# Reading a minibinder interface, mutation by mutation

A tryptophan sits on a strand of our target, an Immunity protein 40 domain-containing protein from Bacteroidales, in a site it shares with tyrosines, aspartates and aliphatic side chains. Facing it is an 89-residue minibinder. Every structure and outcome here is computed, and none has been tested at the bench.

The target sequence, possibly one domain of the protein: MSDIEKIKIFYQDKGRDLKKIKGYSEDDVINRALDKREALEALELFYNLEIPVLGGDVFYVKDNDEIDWTNDNWYIDQLENETDVQFLKRSIEESRNYVNSYNNPFLNNSLFLFDIIYRKL

The starting binder: MDEETKKILEEGLEKAKEIIKEEYGDYDGEYDIKRVQVSDAFSDSSEILLIRVQLVPKNDPNVIFYVRIFKNLDTGKMTVVVNKQEKKN

This is the structural model for those sequences.
């Protein structure tokens, strides 16, 4: 089973659609934003597949079940002196730390969702 | 960055600046680009390029515009999403 197919299987029943992106085409983009537990599972999958994470965007679920942008995000770039193996490990660990520690004092008690951006296969 | 991706970035940034002016305000069109990341957005039927950009207005360094440029490489359609963040205290 290819890495792409493993990612598809993981995402088929996890996360929520990003309504903001639908103006492009609902059927053309299938990025899904994951809750905290799902995001940590996805990071484990990416680590096992040896796929570095480039960062992500954070969304929240409004009272009417609509999803909106928190305006929070993170970026991870490979350092000049960093090997690919070092970058993989750091990208996953930093993303895990970001997800675990994420807080937004203006949106306390909100359900937060993480759209993880990973390196092109 | 290859030449096609550079062209996509340039076109997307011009659209982003128009969106910023229309929705958030005039920043004299002068921005520092803090980050650019190129990746795929996965799709069932199309190859979609995603470019994430951070724009900081030169005249207001407490503001960051987060730009997502989606380019459908099969159809040529481009969608640009812009969100504004002000630094939090």
């Amino acid at each position: 089973m290819s890495d792409i197919e493993k990612i598809k299987i993981f995402y088929q029943d996890k996360g929520r659609d990003l309504k903001k992106i639908k103006g492009y085409s609902e059927d053309d983009v299938i990025n899904r934003a994951l809750d905290k537990r799902e995001a940590l599972e996805a990071l484990e999958l990416f680590y096992n597949l040896e796929i570095p994470v480039l960062g992500g965007d954070v969304f929240y679920v409004k009272d009417n079940d609509e999803i909106d942008w928190t305006n929070d995000n993170w970026y991870i770039d490979q350092l000049e002196n960093e090997t690919d193996v070092q970058f993989l490990k750091r990208s996953i660990e930093e993303s895990r730390n970001y997800v675990n520690s994420y807080n937004n004092p203006f949106l306390n008690n909100s359900l937060f969702l993480f759209d993880i951006i990973y390196r092109k296969l | 960055m290859d030449e096609e991706t550079k062209k996509i970035l340039e076109e997307g940034l011009e659209k982003a600046k128009e969106i910023i002016k229309e929705e958030y305000g005039d920043y004299d069109g002068e921005y520092d680009i803090k980050r650019v990341q190129v990746s795929d957005a996965f799709s069932d039927s199309s190859e979609i390029l995603l470019i994430r950009v951070q724009l900081v207005p030169k005249n207001d360094p407490n503001v960051i515009f987060y730009v997502r440029i989606f380019k459908n490489l099969d159809t040529g359609k481009m969608t640009v999403v812009v969100n504004k963040q002000e630094k939090k205290n």

The binder meets the target mainly through its strands and adjoining loops. At each step, a script mutates the incumbent, meaning the best design so far.

## Step 1: Q54Y

Q54Y likely leaves complex formation unaffected. On the binder's third strand, Gln54 rests against the target's Tyr75, whereas tyrosine hydrogen-bonds to the target's Asn73. Nearby, binder Arg52 loses its salt bridge to target Asp57, so gains and losses may cancel. The starting design stays.

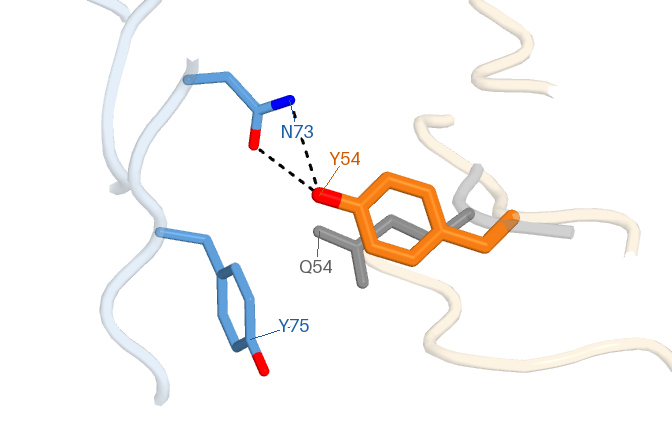
Q54Y beside target Asn73 and Tyr75, with the old side chain gray, the new one orange and target residues blue. The close-ups each come from a single predicted structure, whose polar contacts are dashed; the discussion ignores those that don't recur across predictions.

## Step 2: R52E/Q85L

Predicted binding drops sharply with R52E/Q85L, and the pair is discarded. Binder Arg52 pairs with target Asp57, while binder Gln85, on the fifth strand, hydrogen-bonds to the backbone of target Asn71. The variant has no reliable pose. Glutamate may repel the aspartate, and leucine's side chain cannot hydrogen-bond, but their effects cannot be separated.

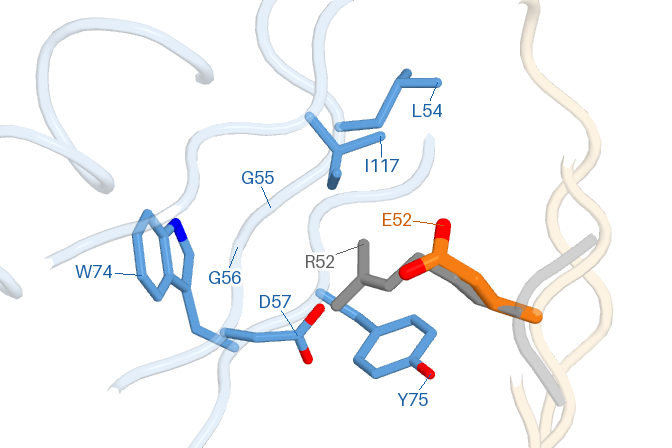
R52E laid onto the earlier pose, near target Asp57, Trp74 and Tyr75.

## Step 3: K77Y

The binding outlook for K77Y is likely neutral. Lys77, on the binder's fifth strand, has no steady partner. Tyrosine reaches the target's Asp28, but leaning on this charged loop residue apparently adds little, and lysine stays.

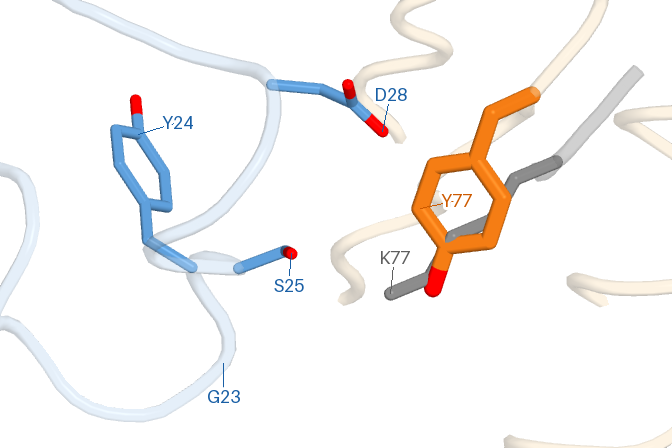
K77Y near target Tyr24, Ser25 and Asp28.

## Step 4: S39W/S43L

Relative to the incumbent, S39W/S43L weakens the predicted interaction and is dropped. Ser39, on the binder's second strand, grazes target Leu54, Ile117 and Tyr118. Binder Ser43, in the following loop, hydrogen-bonds to the backbone of target Asp28. The variant's placement is uncertain, but crowding or the missing hydroxyl could be responsible.

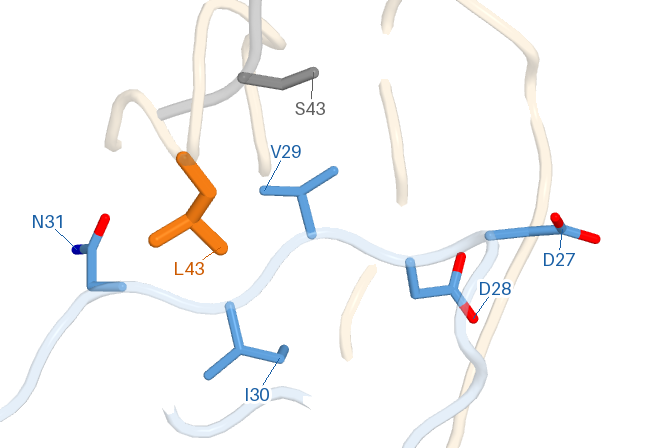
S43L beside target Asp28, Val29 and Ile30.

## Step 5: R52F/N83S

R52F/N83S likely has little effect on complex formation, so the incumbent holds. Binder Phe52 gives up arginine's salt bridge to target Asp57 but still touches target Ile117. On the fifth strand, Ser83 meets target Trp69 as asparagine did. Binder Val38 gains backbone hydrogen bonding with target Lys120, which may compensate. The Arg52 salt bridge looks dispensable in this setting.

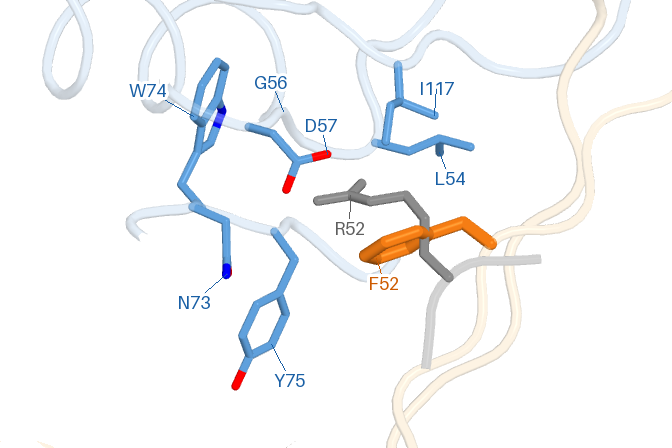
R52F among target Asp57, Tyr75 and Ile117.

## Step 6: S39F/K77F

With S39F/K77F, modelled binding falls, and neither mutation is kept. Phenylalanines replace the binder's lightly engaged Ser39 and unpartnered Lys77, leaving no dependable pose. Since tyrosine was tolerated at 77, suspicion falls on bulk at 39, though that mutation is not tested alone.

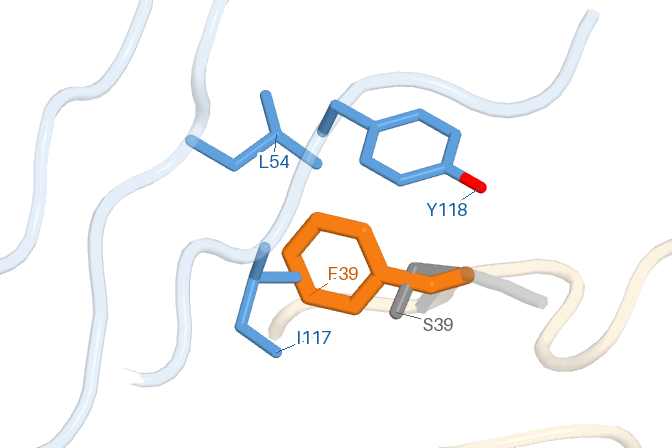
S39F superimposed on the earlier pose, by target Leu54, Ile117 and Tyr118.

## Step 7: Q37G/S43H

For Q37G/S43H, the predicted binding outlook is negative, and the incumbent stays. Gln37, on the binder's second strand, hydrogen-bonds to the target's Asp77 and to the backbone of its Leu54 and Ile76. Glycine removes that amide and may loosen the strand, while histidine enlarges binder position 43 beside target Asp28. With no trustworthy pose, either could be the cause.

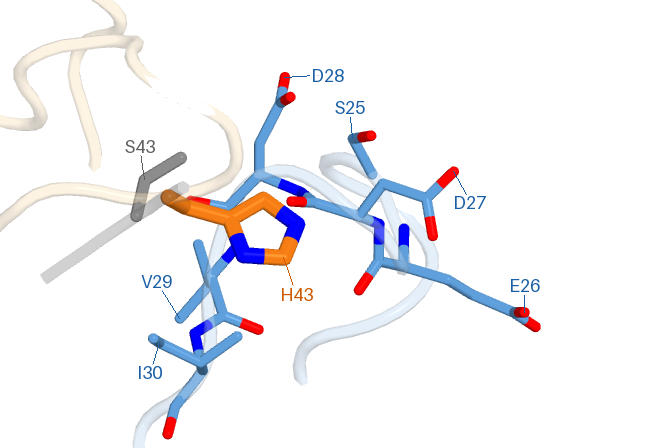
S43H laid onto the earlier pose, along target Asp27, Asp28 and Val29.

## Step 8: R68Y

R68Y makes the computed interaction much stronger and gives us a new incumbent. Arg68, on the binder's fourth strand, forms salt bridges with target Asp57 and Asp115 and lies against target Trp69. Tyrosine keeps the tryptophan contact, and it both touches and hydrogen-bonds to Asp57. A ring tipped with a hydroxyl plausibly suits this part aromatic, part acidic patch, though the contacts alone do not explain so large a gain.

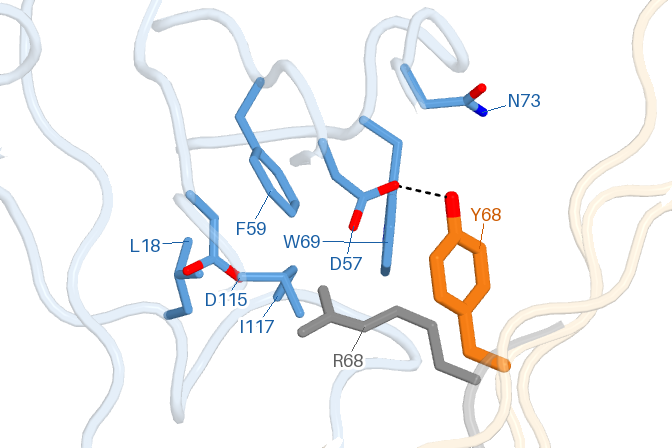
R68Y among target Asp57, Trp69 and Asp115.

## Step 9: Y66N/Y68R

Y66N/Y68R likely leaves complex formation about where it was, and is not adopted. Binder Arg68 recovers its salt bridges and hydrogen-bonds to target Tyr24. On the same strand, Tyr66 had rested against target Asn71 and Asn73, while the smaller asparagine only brushes target Asn73 and Tyr75. Undoing the previous mutation costs nothing evident here, suggesting that position 68 depends on its neighbors.

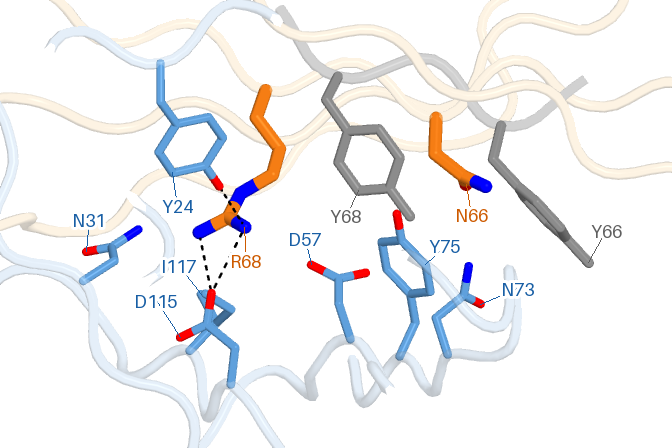
Y68R and Y66N with target Tyr24, Asp57, Asn73 and Asp115.

## Step 10: Q85H

Predicted binding stays level with Q85H. In this incumbent, binder Gln85 only skims the target loop from Thr70 to Asp72, and histidine just reaches its Asn71. Little is lost or gained, and glutamine remains.

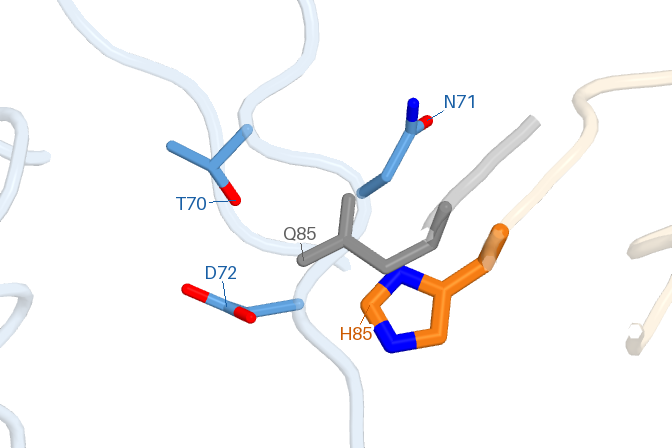
Q85H beside target Thr70, Asn71 and Asp72.

## Step 11: Q37A/S43T

The binding outlook for Q37A/S43T is likely very negative, and the pair is set aside. Alanine cannot reproduce binder Gln37's hydrogen bonds to target Leu54, Ile76 and Asp77. Threonine keeps a hydroxyl at binder position 43 but adds a branch near target Asp28. No convincing pose emerges. Losing the amide is the more drastic change, although the mutations remain entangled.

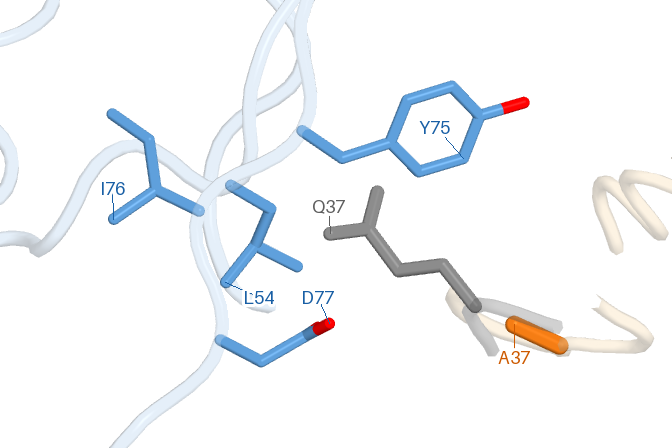
Q37A overlaid on the earlier pose, near target Leu54, Tyr75, Ile76 and Asp77.

## Step 12: Q85E

Against the incumbent, Q85E makes the modelled interaction neither stronger nor weaker. Like the binder's glutamine, glutamate makes only glancing contact with target Asn71, probably too little for its charge to matter. Gln85 is retained.

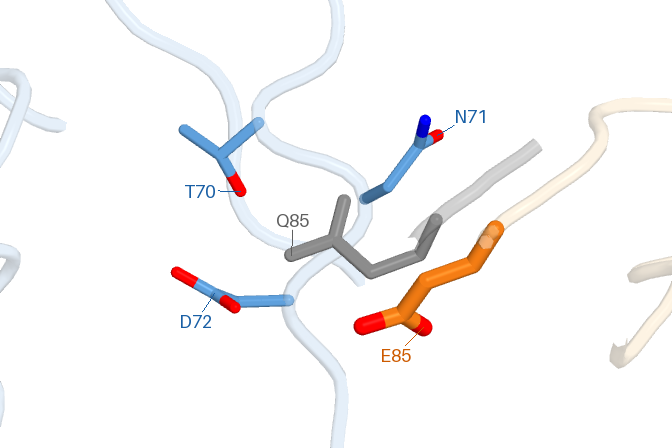
Q85E next to target Thr70, Asn71 and Asp72.

## Step 13: F42E/R52M

F42E/R52M likely disfavors complex formation heavily and goes no further. Phe42, on the binder's second strand, nestles among target Ile4, Lys8, Ile30 and Tyr118, with backbone hydrogen bonds to target Ile30 and Asn31. Methionine at binder position 52 removes the charge facing target Asp57. The variant cannot be placed with confidence. Because an uncharged residue at 52 was tolerated earlier, glutamate in Phe42's greasy niche is the likelier, but unproven, culprit.

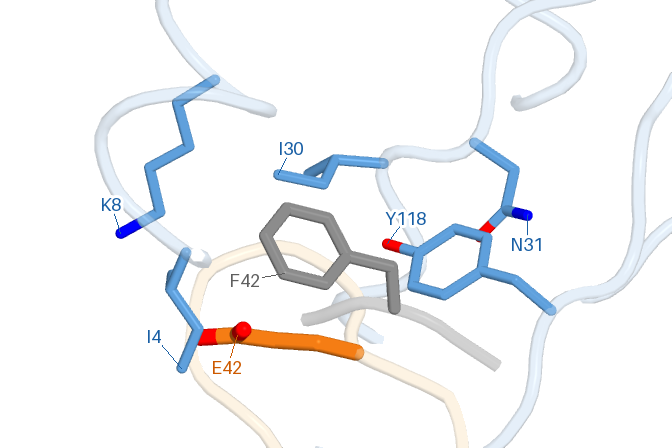
F42E laid onto the earlier pose, among target Ile4, Lys8, Ile30 and Tyr118.

## Step 14: I33V/L50F

Given I33V/L50F, predicted binding rises, and this variant becomes the incumbent. Position 33, on the binder's first strand, has no steady target contact before or after. On the third strand, Leu50 hardly reaches target Ile117, whereas phenylalanine settles against it. Fuller hydrophobic packing is a reasonable explanation, but an indirect contribution from Val33 cannot be excluded.

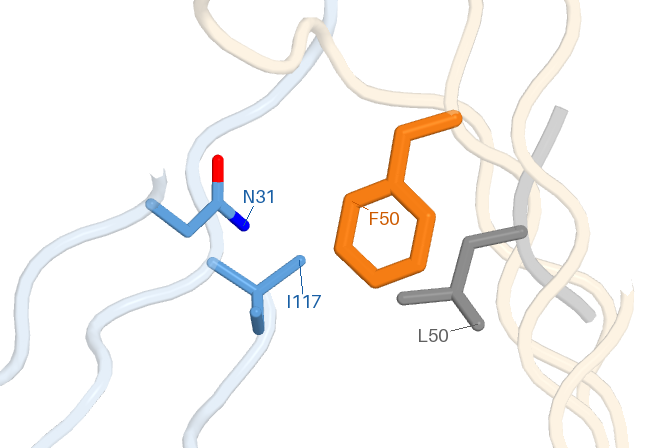
L50F beside target Asn31 and Ile117.

## Step 15: V81L

V81L has a neutral predicted outlook for binding. Val81, on the binder's fifth strand, touches target Gly23, and leucine extends to target Tyr24 as well. That extra reach along a loop seems to buy little, so valine stays.

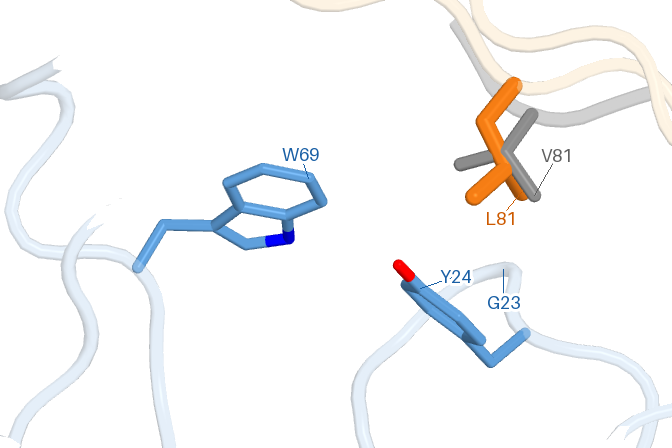
V81L near target Gly23, Tyr24 and Trp69.

## Step 16: D40M

D40M strengthens the computed interaction and is carried forward. Asp40, on the binder's second strand, forms a salt bridge with target Lys120 and contacts target Tyr118 and Leu121. Methionine surrenders the charge but lies against all of these, reaches target Ile4, and hydrogen-bonds through its backbone to Tyr118. A flexible nonpolar chain appears to suit this largely hydrophobic corner, even though binder Phe42 loses some contacts.

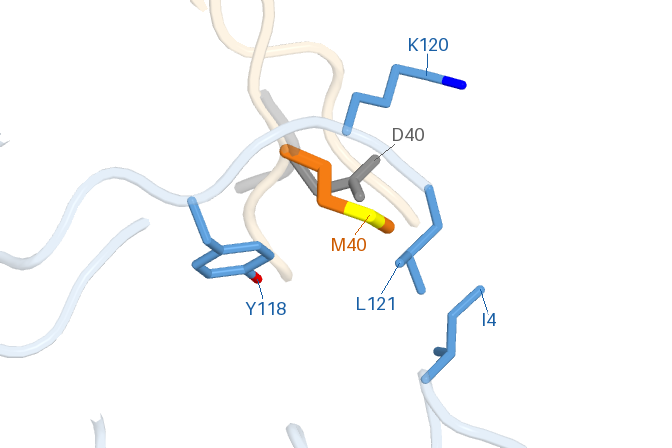
D40M among target Ile4, Tyr118, Lys120 and Leu121.

## Step 17: R35L/Y68K

R35L/Y68K likely works strongly against complex formation, so the incumbent stands. Arg35, in a binder loop, pairs with target Asp77 and leans on target Tyr75, and leucine cannot make that salt bridge. Lysine at binder position 68 lacks the flat group that both tyrosine and arginine offer target Trp69. The pose is too uncertain to say which loss matters more.

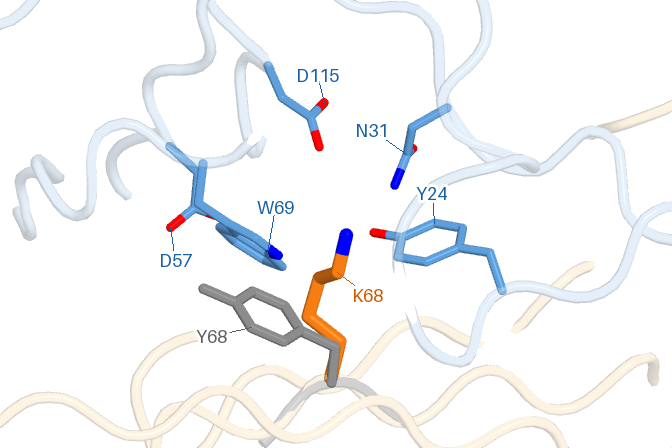
Y68K placed on the earlier pose, near target Asp57, Trp69 and Asp115.

## Step 18: Y66M/Y68R

Modelled binding rises with Y66M/Y68R, making it the incumbent. Binder Tyr66 had touched target Asn73 and Tyr75, while methionine turns to target Trp69. Binder Arg68 also meets that tryptophan, and trades tyrosine's hydrogen bond to target Asp57 for salt bridges with Asp57 and Asp115, plus hydrogen bonds to target Tyr24 and Asn31. Methionine may complement arginine by covering the ring, but the background has changed since step 9, so it cannot take sole credit.

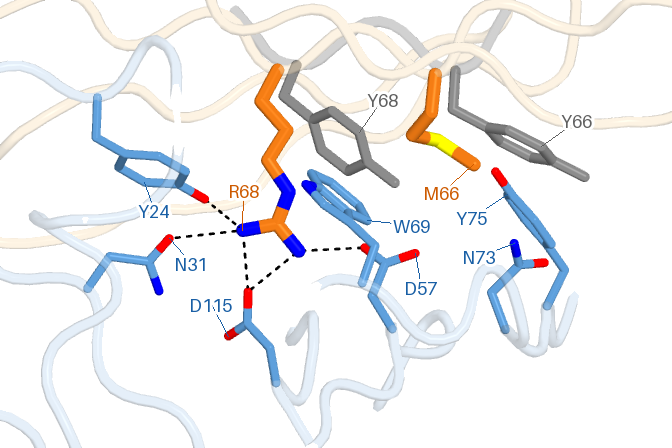
Y68R and Y66M around target Tyr24, Asn31, Asp57, Trp69 and Asp115.

## What the predictions favor

The best design overall is the one from step 18: MDEETKKILEEGLEKAKEIIKEEYGDYDGEYDVKRVQVSMAFSDSSEILFIRVQLVPKNDPNVIFMVRIFKNLDTGKMTVVVNKQEKKN

It carries I33V/D40M/L50F/Y66M, with position 68 back at arginine. Its interface is confidently modelled, and its predicted binding is far better than the starting design's.

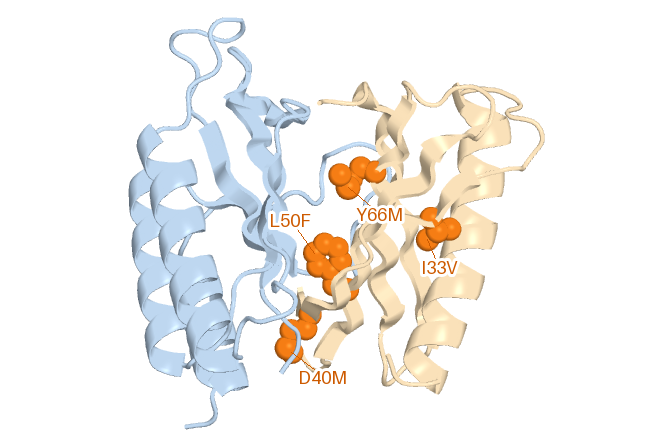
The final complex, with the target pale blue, the binder pale orange and side chains that differ from the start as orange spheres.

The predictions favor nonpolar side chains over the target's hydrophobic patches: binder Met40 and Phe42 around target Ile4, binder Phe50 on target Ile117, and binder Met66 on target Trp69. At binder position 68, they favor a flat side chain that can also hydrogen-bond to target Asp57, with the choice of tyrosine or arginine depending on context.

Polar anchors complete the interface. Binder Gln37 engages the backbone of target Leu54, binder Arg35 pairs with target Asp77, and binder Arg52 pairs with target Asp57, though phenylalanine there was tolerated alongside N83S. Binder positions 54, 77, 81 and 85 each accept substitutions with little predicted effect.

The warnings all come from paired mutations and are therefore tentative. On the binder, the predictions argue against acids at 42 or 52, aromatics at 39, anything larger than serine at 43, trimming Gln37, and combining leucine at 35 with lysine at 68.